# A minibinder against an XRE family transcriptional regulator

An arginine stood out on one helix of the target, a bacterial transcriptional regulator of the XRE family. In the starting model, an 81-residue minibinder reached it from two helices, offering both acidic side chains and an aromatic ring.

Target sequence: MKPYELGQFIKAKRKEKKITQADLAKQAGISRQTLSKLEQGKLALVSIRTLFVVLDILGYELKVVPKNTLLPPLGEELDF

Starting binder: SEYRLFREFLSFLRSFIEENLASDPVRQQDLLAFLADDIEEMEDLRNASEARLEEQFQVVIADFRQLIPEAVEEFLRRVNQ

In silico complex, binder last:
């Protein structure tokens, strides 16, 4: 997922909950400007802590997964 | 109405930033991007109660008073005439 896509995801989920940037920023303990930069995908301007806290409030967590491959070994399941 | 006053404020801020911050393009673009989010949220609240609109308006005023106080001061001066 690219930084812009992550920022747009956060904005979309915030809007689904019908809360403003001010509401979410207050709950996350950050400024509205910081949340705006995060939603724009400007990840270099926000801490990783900010990303985790905001996602947690919205009901999401990050997982590190292996990149998927399209060529599994013969005789093995495709879904890992 | 509170929505009309809020819209007038955001419109004023946009013009102020475009006209007065051209010499500081990084600050200008940062403020315009932040303002674009506020415009979008104001439009999302167009059918909200007057109390909800006032609450959001006061949050936005307070933030821009910190970020570009000269613009907020000028708007408030014009409104109080």
């Amino acid at each position: 997922m690219k930084p812009y896509e992550l920022g747009q995801f956060i904005k979309a989920k915030r809007k689904e909950k019908k809360i403003t940037q001010a509401d979410l920023a207050k709950q996350a303990g950050i400024s509205r400007q910081t949340l705006s930069k995060l939603e724009q995908g400007k990840l270099a301007l926000v801490s990783i802590r900010t990303l985790f806290v905001v996602l947690d409030i919205l009901g999401y967590e990050l997982k590190v997964v292996p990149k998927n491959t399209l060529l599994p070994p013969l005789g093995e399941e495709l879904d890992f | 109405s509170e929505y009309r006053l809020f819209r007038e404020f955001l419109s004023f801020l946009r013009s102020f930033i475009e006209e007065n911050l051209a010499s500081d393009p990084v600050r200008q673009q940062d403020l315009l991007a932040f303002l674009a989010d506020d415009i979008e949220e104001m439009e999302d609240l167009r059918n909200a109660s007057e109390a909800r609109l006032e609450e959001q308006f006061q949050v936005v005023i307070a933030d821009f008073r910190q970020l570009i106080p000269e613009a907020v001061e000028e708007f408030l001066r014009r409104v109080n005439q």

All structures and changes in binding described here were computed, not measured.

That arginine, target Arg32, formed salt bridges with binder Asp38 and Asp63 and lay against binder Phe34. Along the binder's second helix, Asp37, Glu40, Glu41 and Asp44 faced a basic patch made of target Lys11, Arg14 and Lys15. This design served as the first lead.

## Variant 1

Looked at aspartate in place of Glu40, and the predicted call was essentially no change in binding. The shorter acid on helix 2 kept the salt bridges to target Lys11 and Lys15 but no longer rested against Lys15, suggesting that this packing mattered little. The mutation was not kept.

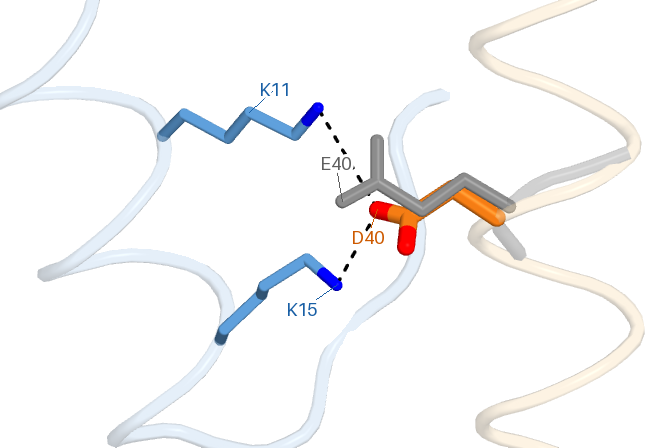
Aspartate in place of Glu40 near target Lys11 and Lys15, with the old side chain gray, the new one orange and target residues blue. The close-ups each come from a single predicted structure, whose polar contacts are dashed; the text goes by what most predictions agree on, which may be fewer bonds.

## Variant 2

The sequence containing glutamate in place of Asp63 and glutamine in place of Leu67 was predicted to bind more loosely than the current lead. On helix 3, Asp63 had paired with target Arg32, and Leu67 had leaned on target Gln33. Neither replacement could be placed reliably, so the cause stayed open. Both were dropped.

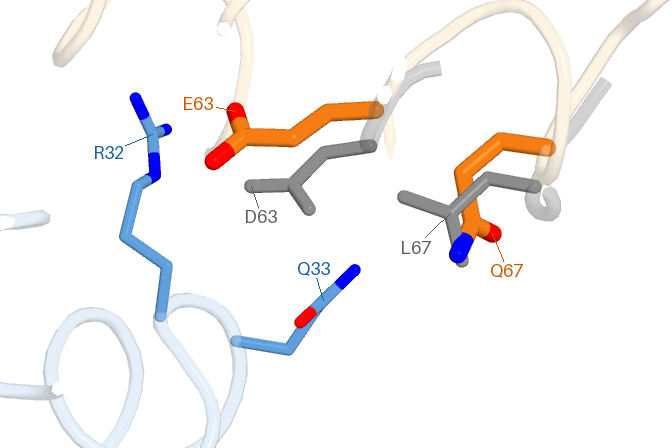
Glutamate in place of Asp63 and glutamine in place of Leu67, with target Arg32 and Gln33.

## Variant 3

With glutamate in place of Val60, predicted affinity was lower than that of the current lead, which stood. This helix 3 valine had only grazed target Arg32. An acid might seem a natural partner, but the glutamate's position was uncertain. Possibly it added too much negative charge near binder Asp38 and Asp63.

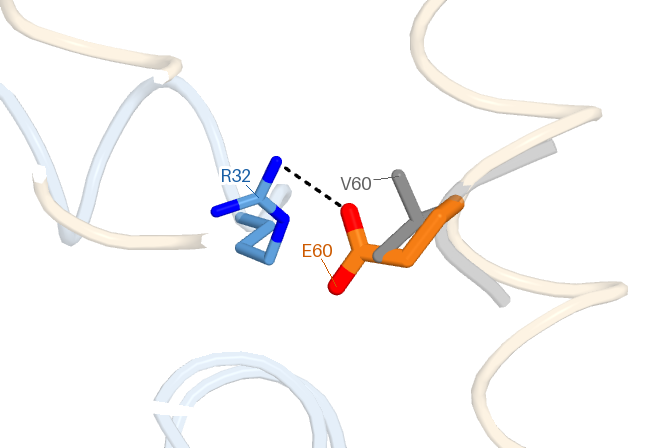
Glutamate in place of Val60, with target Arg32.

## Variant 4

Relative to the current lead, histidine in place of Ala33 and glutamate in place of Asp38 greatly weakened the modelled association. On helix 2, Ala33 had brushed target Ser36 and Gln40, while Asp38 had bridged to target Arg32. The new residues had no dependable geometry. Extra bulk at either position may have disturbed the fit, and neither was kept.

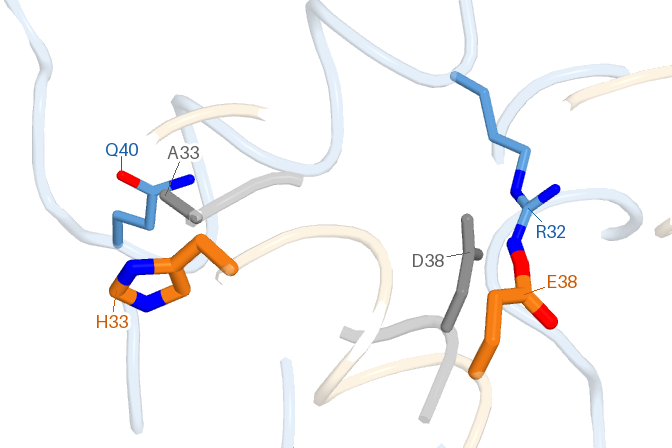
Glutamate in place of Asp38 and histidine in place of Ala33, with target Arg32 and Gln40.

## Variant 5

The predicted effect of aspartate in place of Glu41 on binding was positive. Like the glutamate, this helix 2 aspartate paired with target Arg14, lay against Thr20 and hydrogen-bonded to the Gln21 backbone. It gave up packing against Gln21 but added a salt bridge to target Lys15, while binder Asp30 gained one to target Lys37.

Being one methylene shorter may have seated the carboxylate better between the basic residues. This variant became the current lead.

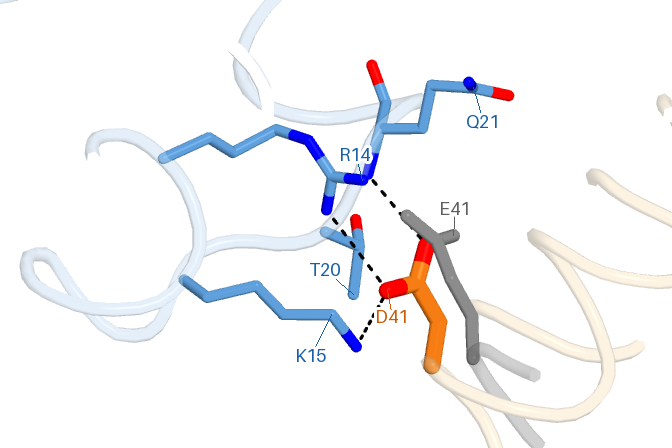
Aspartate in place of Glu41, with target Arg14, Lys15, Thr20 and Gln21.

## Variant 6

The computed expectation was that glutamine in place of both Asp38 and Asp41 greatly weakened binding. Asp38 had paired with target Arg32, and Asp41 with target Arg14 and Lys15. Neither glutamine was located with confidence. Amides can hydrogen-bond but cannot form salt bridges, so lost charge was a plausible cause, though the positions were not separated. The current lead stood.

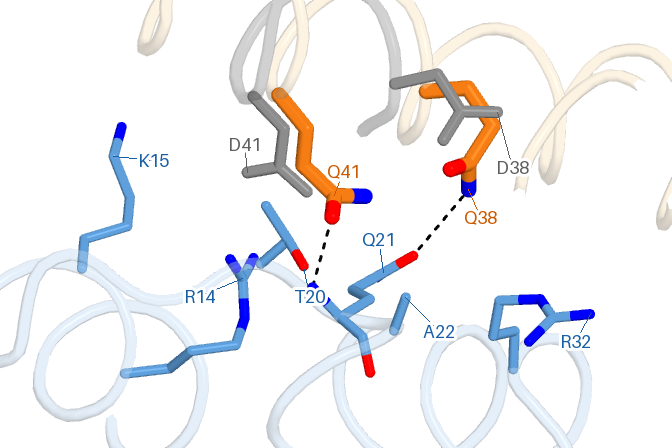
Glutamine in place of Asp41 and Asp38, with target Arg14, Lys15, Gln21 and Arg32.

## Variant 7

Looked at aspartate in place of Glu40 with tyrosine in place of Gln56, and the predicted call was sharply reduced binding. Asp40 preserved the bridges to target Lys11 and Lys15. On helix 3, Tyr56 kept glutamine's contact with target Thr20 and also reached Ala22.

These contacts did not explain the loss. Suspicion fell on the tyrosine because Asp40 alone had been neutral, although in an earlier lead. Both were discarded.

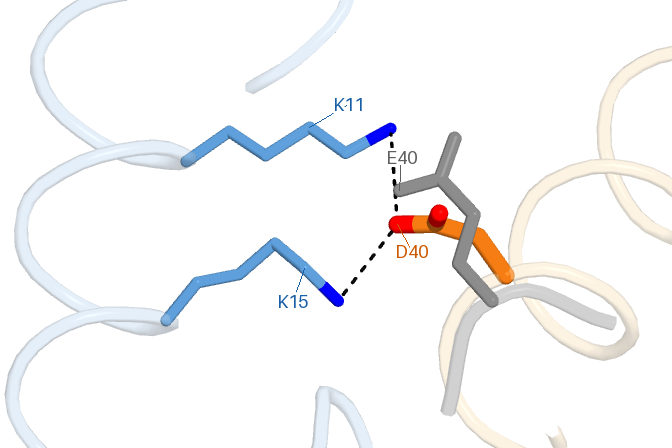
Aspartate in place of Glu40, with target Lys11 and Lys15.

## Variant 8

The sequence containing tryptophan in place of Phe34 and glutamate in place of Arg52 was predicted to bind far more loosely. Phe34, on helix 2, had nestled against target Arg32, Gln33 and Ser36, and Arg52, on helix 3, had paired with target Asp23. No trustworthy arrangement emerged for the replacements. An oversized ring, an acid facing an acid, or both could have been responsible. The current lead was retained.

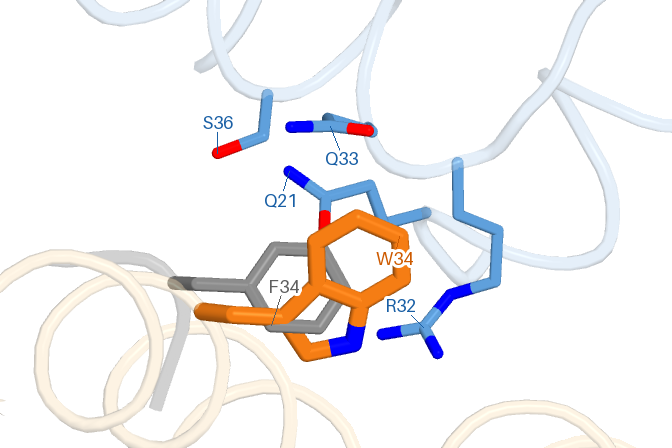
Tryptophan in place of Phe34, with target Gln21, Arg32, Gln33 and Ser36.

## Variant 9

With serine in place of Phe34 and threonine in place of Asp41, computed affinity was far below that of the current lead. The mutations removed both the ring that covered target Arg32, Gln33 and Ser36 and the charge that met target Arg14 and Lys15. Where the new side chains sat was unclear, and either loss might have been costly. Neither went forward.

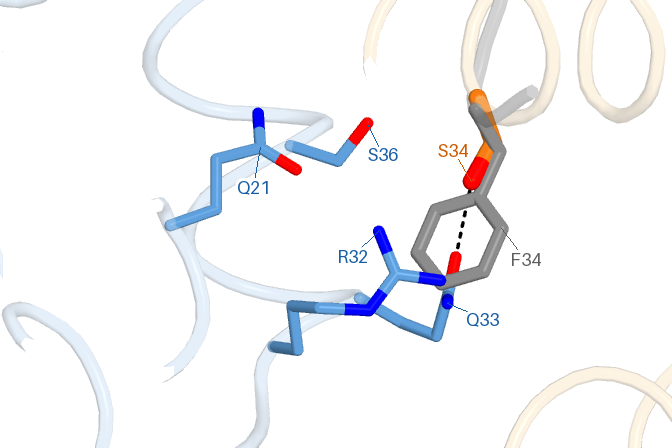
Serine in place of Phe34, with target Gln21, Arg32, Gln33 and Ser36.

## Variant 10

Relative to the current lead, glutamate in place of Asp41 and tyrosine in place of Phe64 weakened the predicted association. Glu41 regained its packing against target Gln21 and lost the bridge to Lys15. On helix 3, Tyr64 just reached target Arg32, whereas phenylalanine had made no lasting contact. Undoing variant 5 probably contributed, but the tyrosine's share was unknown. Both were set aside.

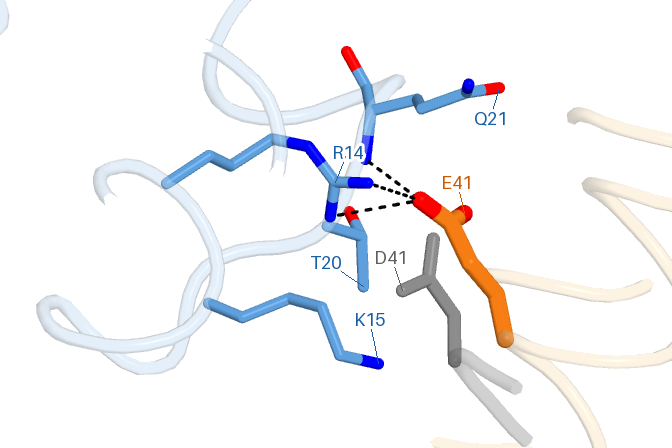
Glutamate in place of Asp41, with target Arg14, Lys15, Thr20 and Gln21.

## Variant 11

The modelled effect on binding of asparagine in place of Ala33 and histidine in place of Asp37 was negative. Binder position 33 skimmed target Gln40 as before. His37 hydrogen-bonded to and lay against target Gln21 and Ser36, and it removed an acid from beside target Glu39, but aspartate's bridge to target Lys11 was gone. That bridge may have outweighed the repulsion, though the asparagine could not be excluded. The current lead stayed.

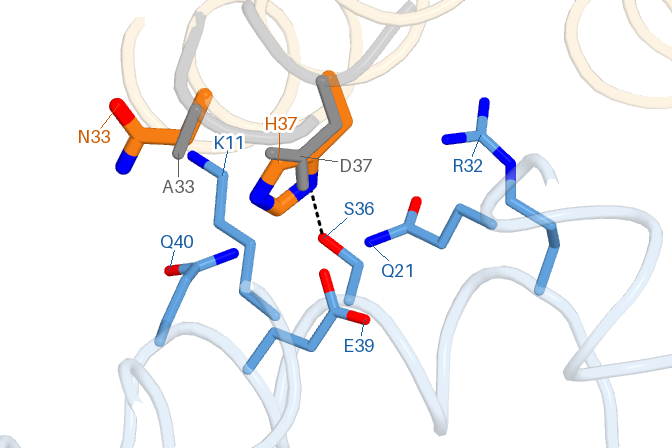
Histidine in place of Asp37 and asparagine in place of Ala33, with target Lys11, Gln21, Ser36, Glu39 and Gln40.

## Variant 12

The computed expectation was that proline in place of Ala33 and isoleucine in place of Val60 strengthened binding. Pro33, like alanine, only brushed target Gln40. Ile60 settled against target Arg32, where valine had lacked a persistent contact in the current lead. Binder Gln56 gained a hydrogen bond to target Asp23, and binder Asp30 lost its bridge to target Lys37.

Isoleucine may have covered more of the arginine's aliphatic stem, or proline may have adjusted helix 2. Both entered the new lead.

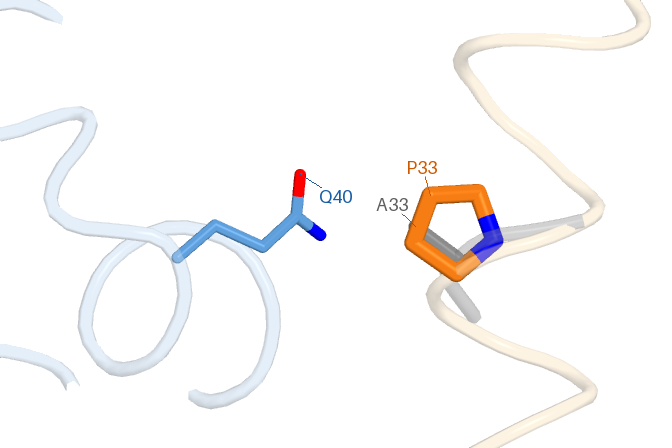
Proline in place of Ala33, with target Gln40.

## Variant 13

Looked at glutamate in place of Val26 with serine in place of Asp38, and the predicted call was enhanced binding. Position 26, on binder helix 2, made no sustained target contact before or after. Ser38 replaced the salt bridge to target Arg32 with a hydrogen bond. Binder Asp41 also lost its bridge to target Lys15, and binder Ile60 its packing against Arg32.

The contacts did not account for the gain, although binder Asp63 still supplied the arginine with a countercharge. This variant became the current lead.

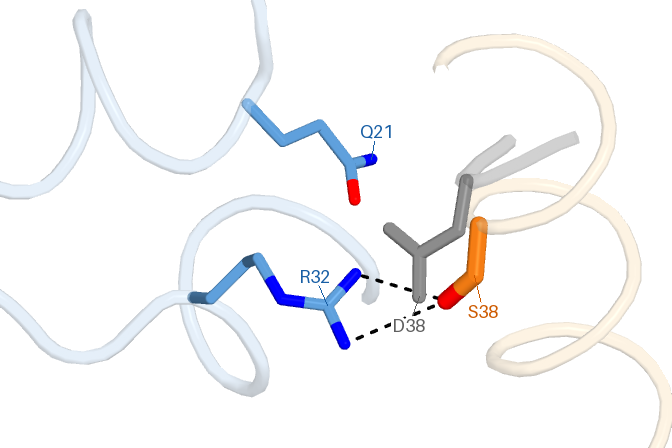
Serine in place of Asp38, with target Gln21 and Arg32.

## Variant 14

The sequence containing glutamate in place of Asp41 and valine in place of Ile60 was predicted to bind more loosely. Glu41 kept the bridge to target Arg14 and added packing against Gln21, while either residue at binder position 60 only grazed target Arg32. Binder Leu45 and Gln56 both lost hold of target Thr20, perhaps because the longer acid pushed them away. Neither reversion was kept.

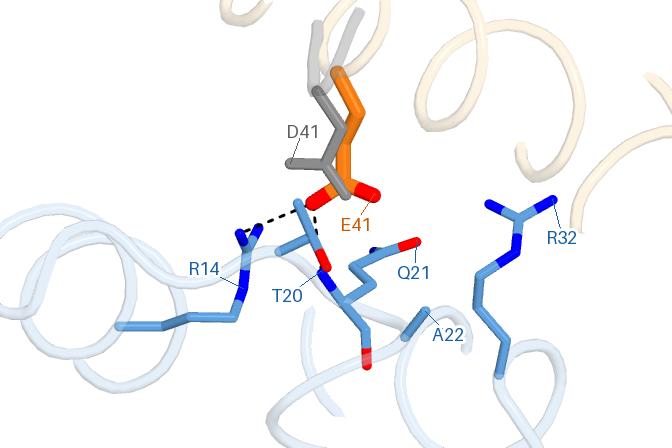
Glutamate in place of Asp41, with target Arg14, Thr20, Gln21, Ala22 and Arg32.

## Variant 15

With tyrosine in place of Asp41, modelled affinity was much lower than that of the current lead. Aspartate had engaged target Arg14, Thr20 and the Gln21 backbone, whereas tyrosine could not be positioned with any certainty. A bulky neutral ring presumably suited this polar spot poorly, and the mutation was dropped.

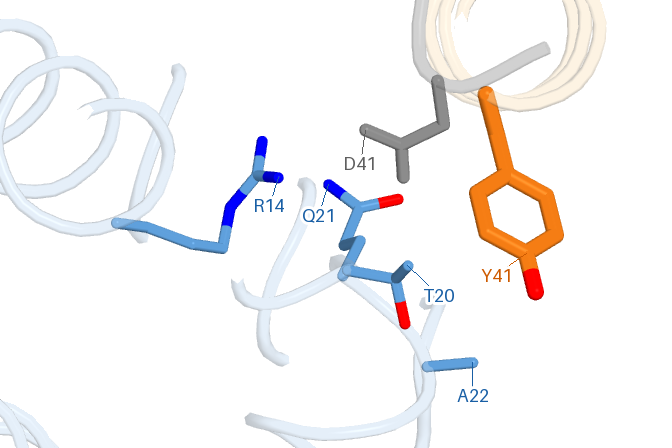
Tyrosine in place of Asp41, with target Arg14, Thr20, Gln21 and Ala22.

## Variant 16

Relative to the current lead, glutamine in place of Asp41 and leucine in place of Phe64 greatly weakened the predicted association. Gln41 hydrogen-bonded to the backbone and side chain of target Gln21 but lost the Arg14 bridge and Thr20 contact. Leu64 gave up a faint touch on target Arg32. Binder Asp37 also parted from target Lys11, and binder Val59 from target Ala22. Hydrogen bonding apparently could not replace the charge, though leucine may have contributed. Both were rejected.

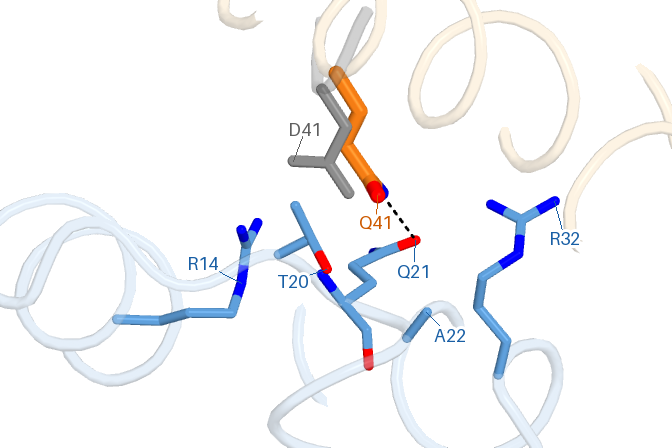
Glutamine in place of Asp41, with target Arg14, Thr20, Gln21, Ala22 and Arg32.

## Variant 17

The predicted effect of tryptophan in place of Asp41 on binding was strongly negative. The carboxylate that had met target Arg14, beside Thr20 and Gln21, was gone, and the indole had no reliable placement. As with tyrosine, lost charge and added bulk were the likely causes. The current lead stood.

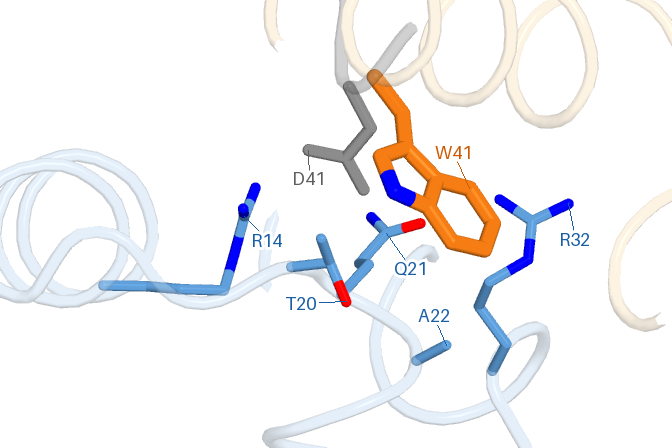
Tryptophan in place of Asp41, with target Arg14, Thr20, Gln21, Ala22 and Arg32.

## The final design and what the target favored

Variant 13 was the best overall, with predicted binding far stronger than at the start. It carried glutamate in place of Val26, proline in place of Ala33, serine in place of Asp38, aspartate in place of Glu41 and isoleucine in place of Val60.

Final binder: SEYRLFREFLSFLRSFIEENLASDPERQQDLLPFLADSIEDMEDLRNASEARLEEQFQVIIADFRQLIPEAVEEFLRRVNQ

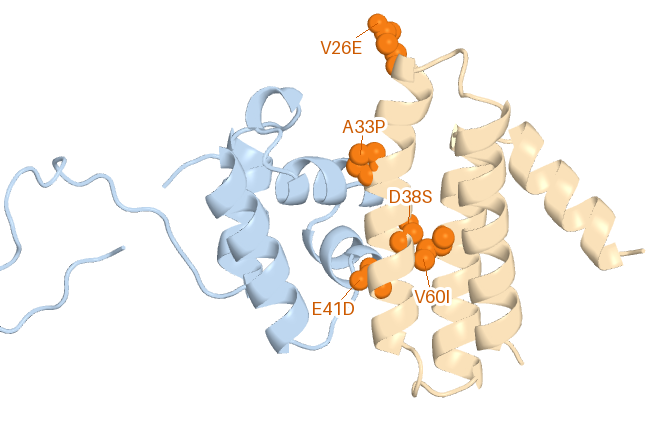
The final complex, with the target pale blue, the binder pale orange and side chains that differ from the start as orange spheres.

The predictions favored an acidic face on binder helix 2. In the final model, Asp37 paired with target Lys11, Glu40 with Lys11 and Lys15, Asp41 with Arg14, Asp44 with Lys15, and Asp30 once more with Lys37. The clearest preference was for a short acid at binder position 41, where glutamate did less well and every variant with a neutral residue did far worse. Position 40 accepted either acid when changed alone.

Around target Arg32 and Gln33, the favored binder offered a phenyl ring at 34, a small hydrogen-bonding side chain at 38, aspartate at 63 and aliphatic residues at 60 and 67. Across target Thr20, Ala22 and Asp23, it supplied packing from Leu45 and Val59, hydrogen bonds from Gln56 and a positive charge from Arg52. These preferences were less certain, since they rested on paired mutations or on contacts alone.

The predictions argued against aromatic residues at binder position 41 and glutamate at 60 and, more tentatively, against replacing Phe34 or Asp37, lengthening residue 38, reversing the charge at 52 or putting tyrosine at 56. They favored acids of suitable length at particular positions over simply adding negative charge near the target's basic residues.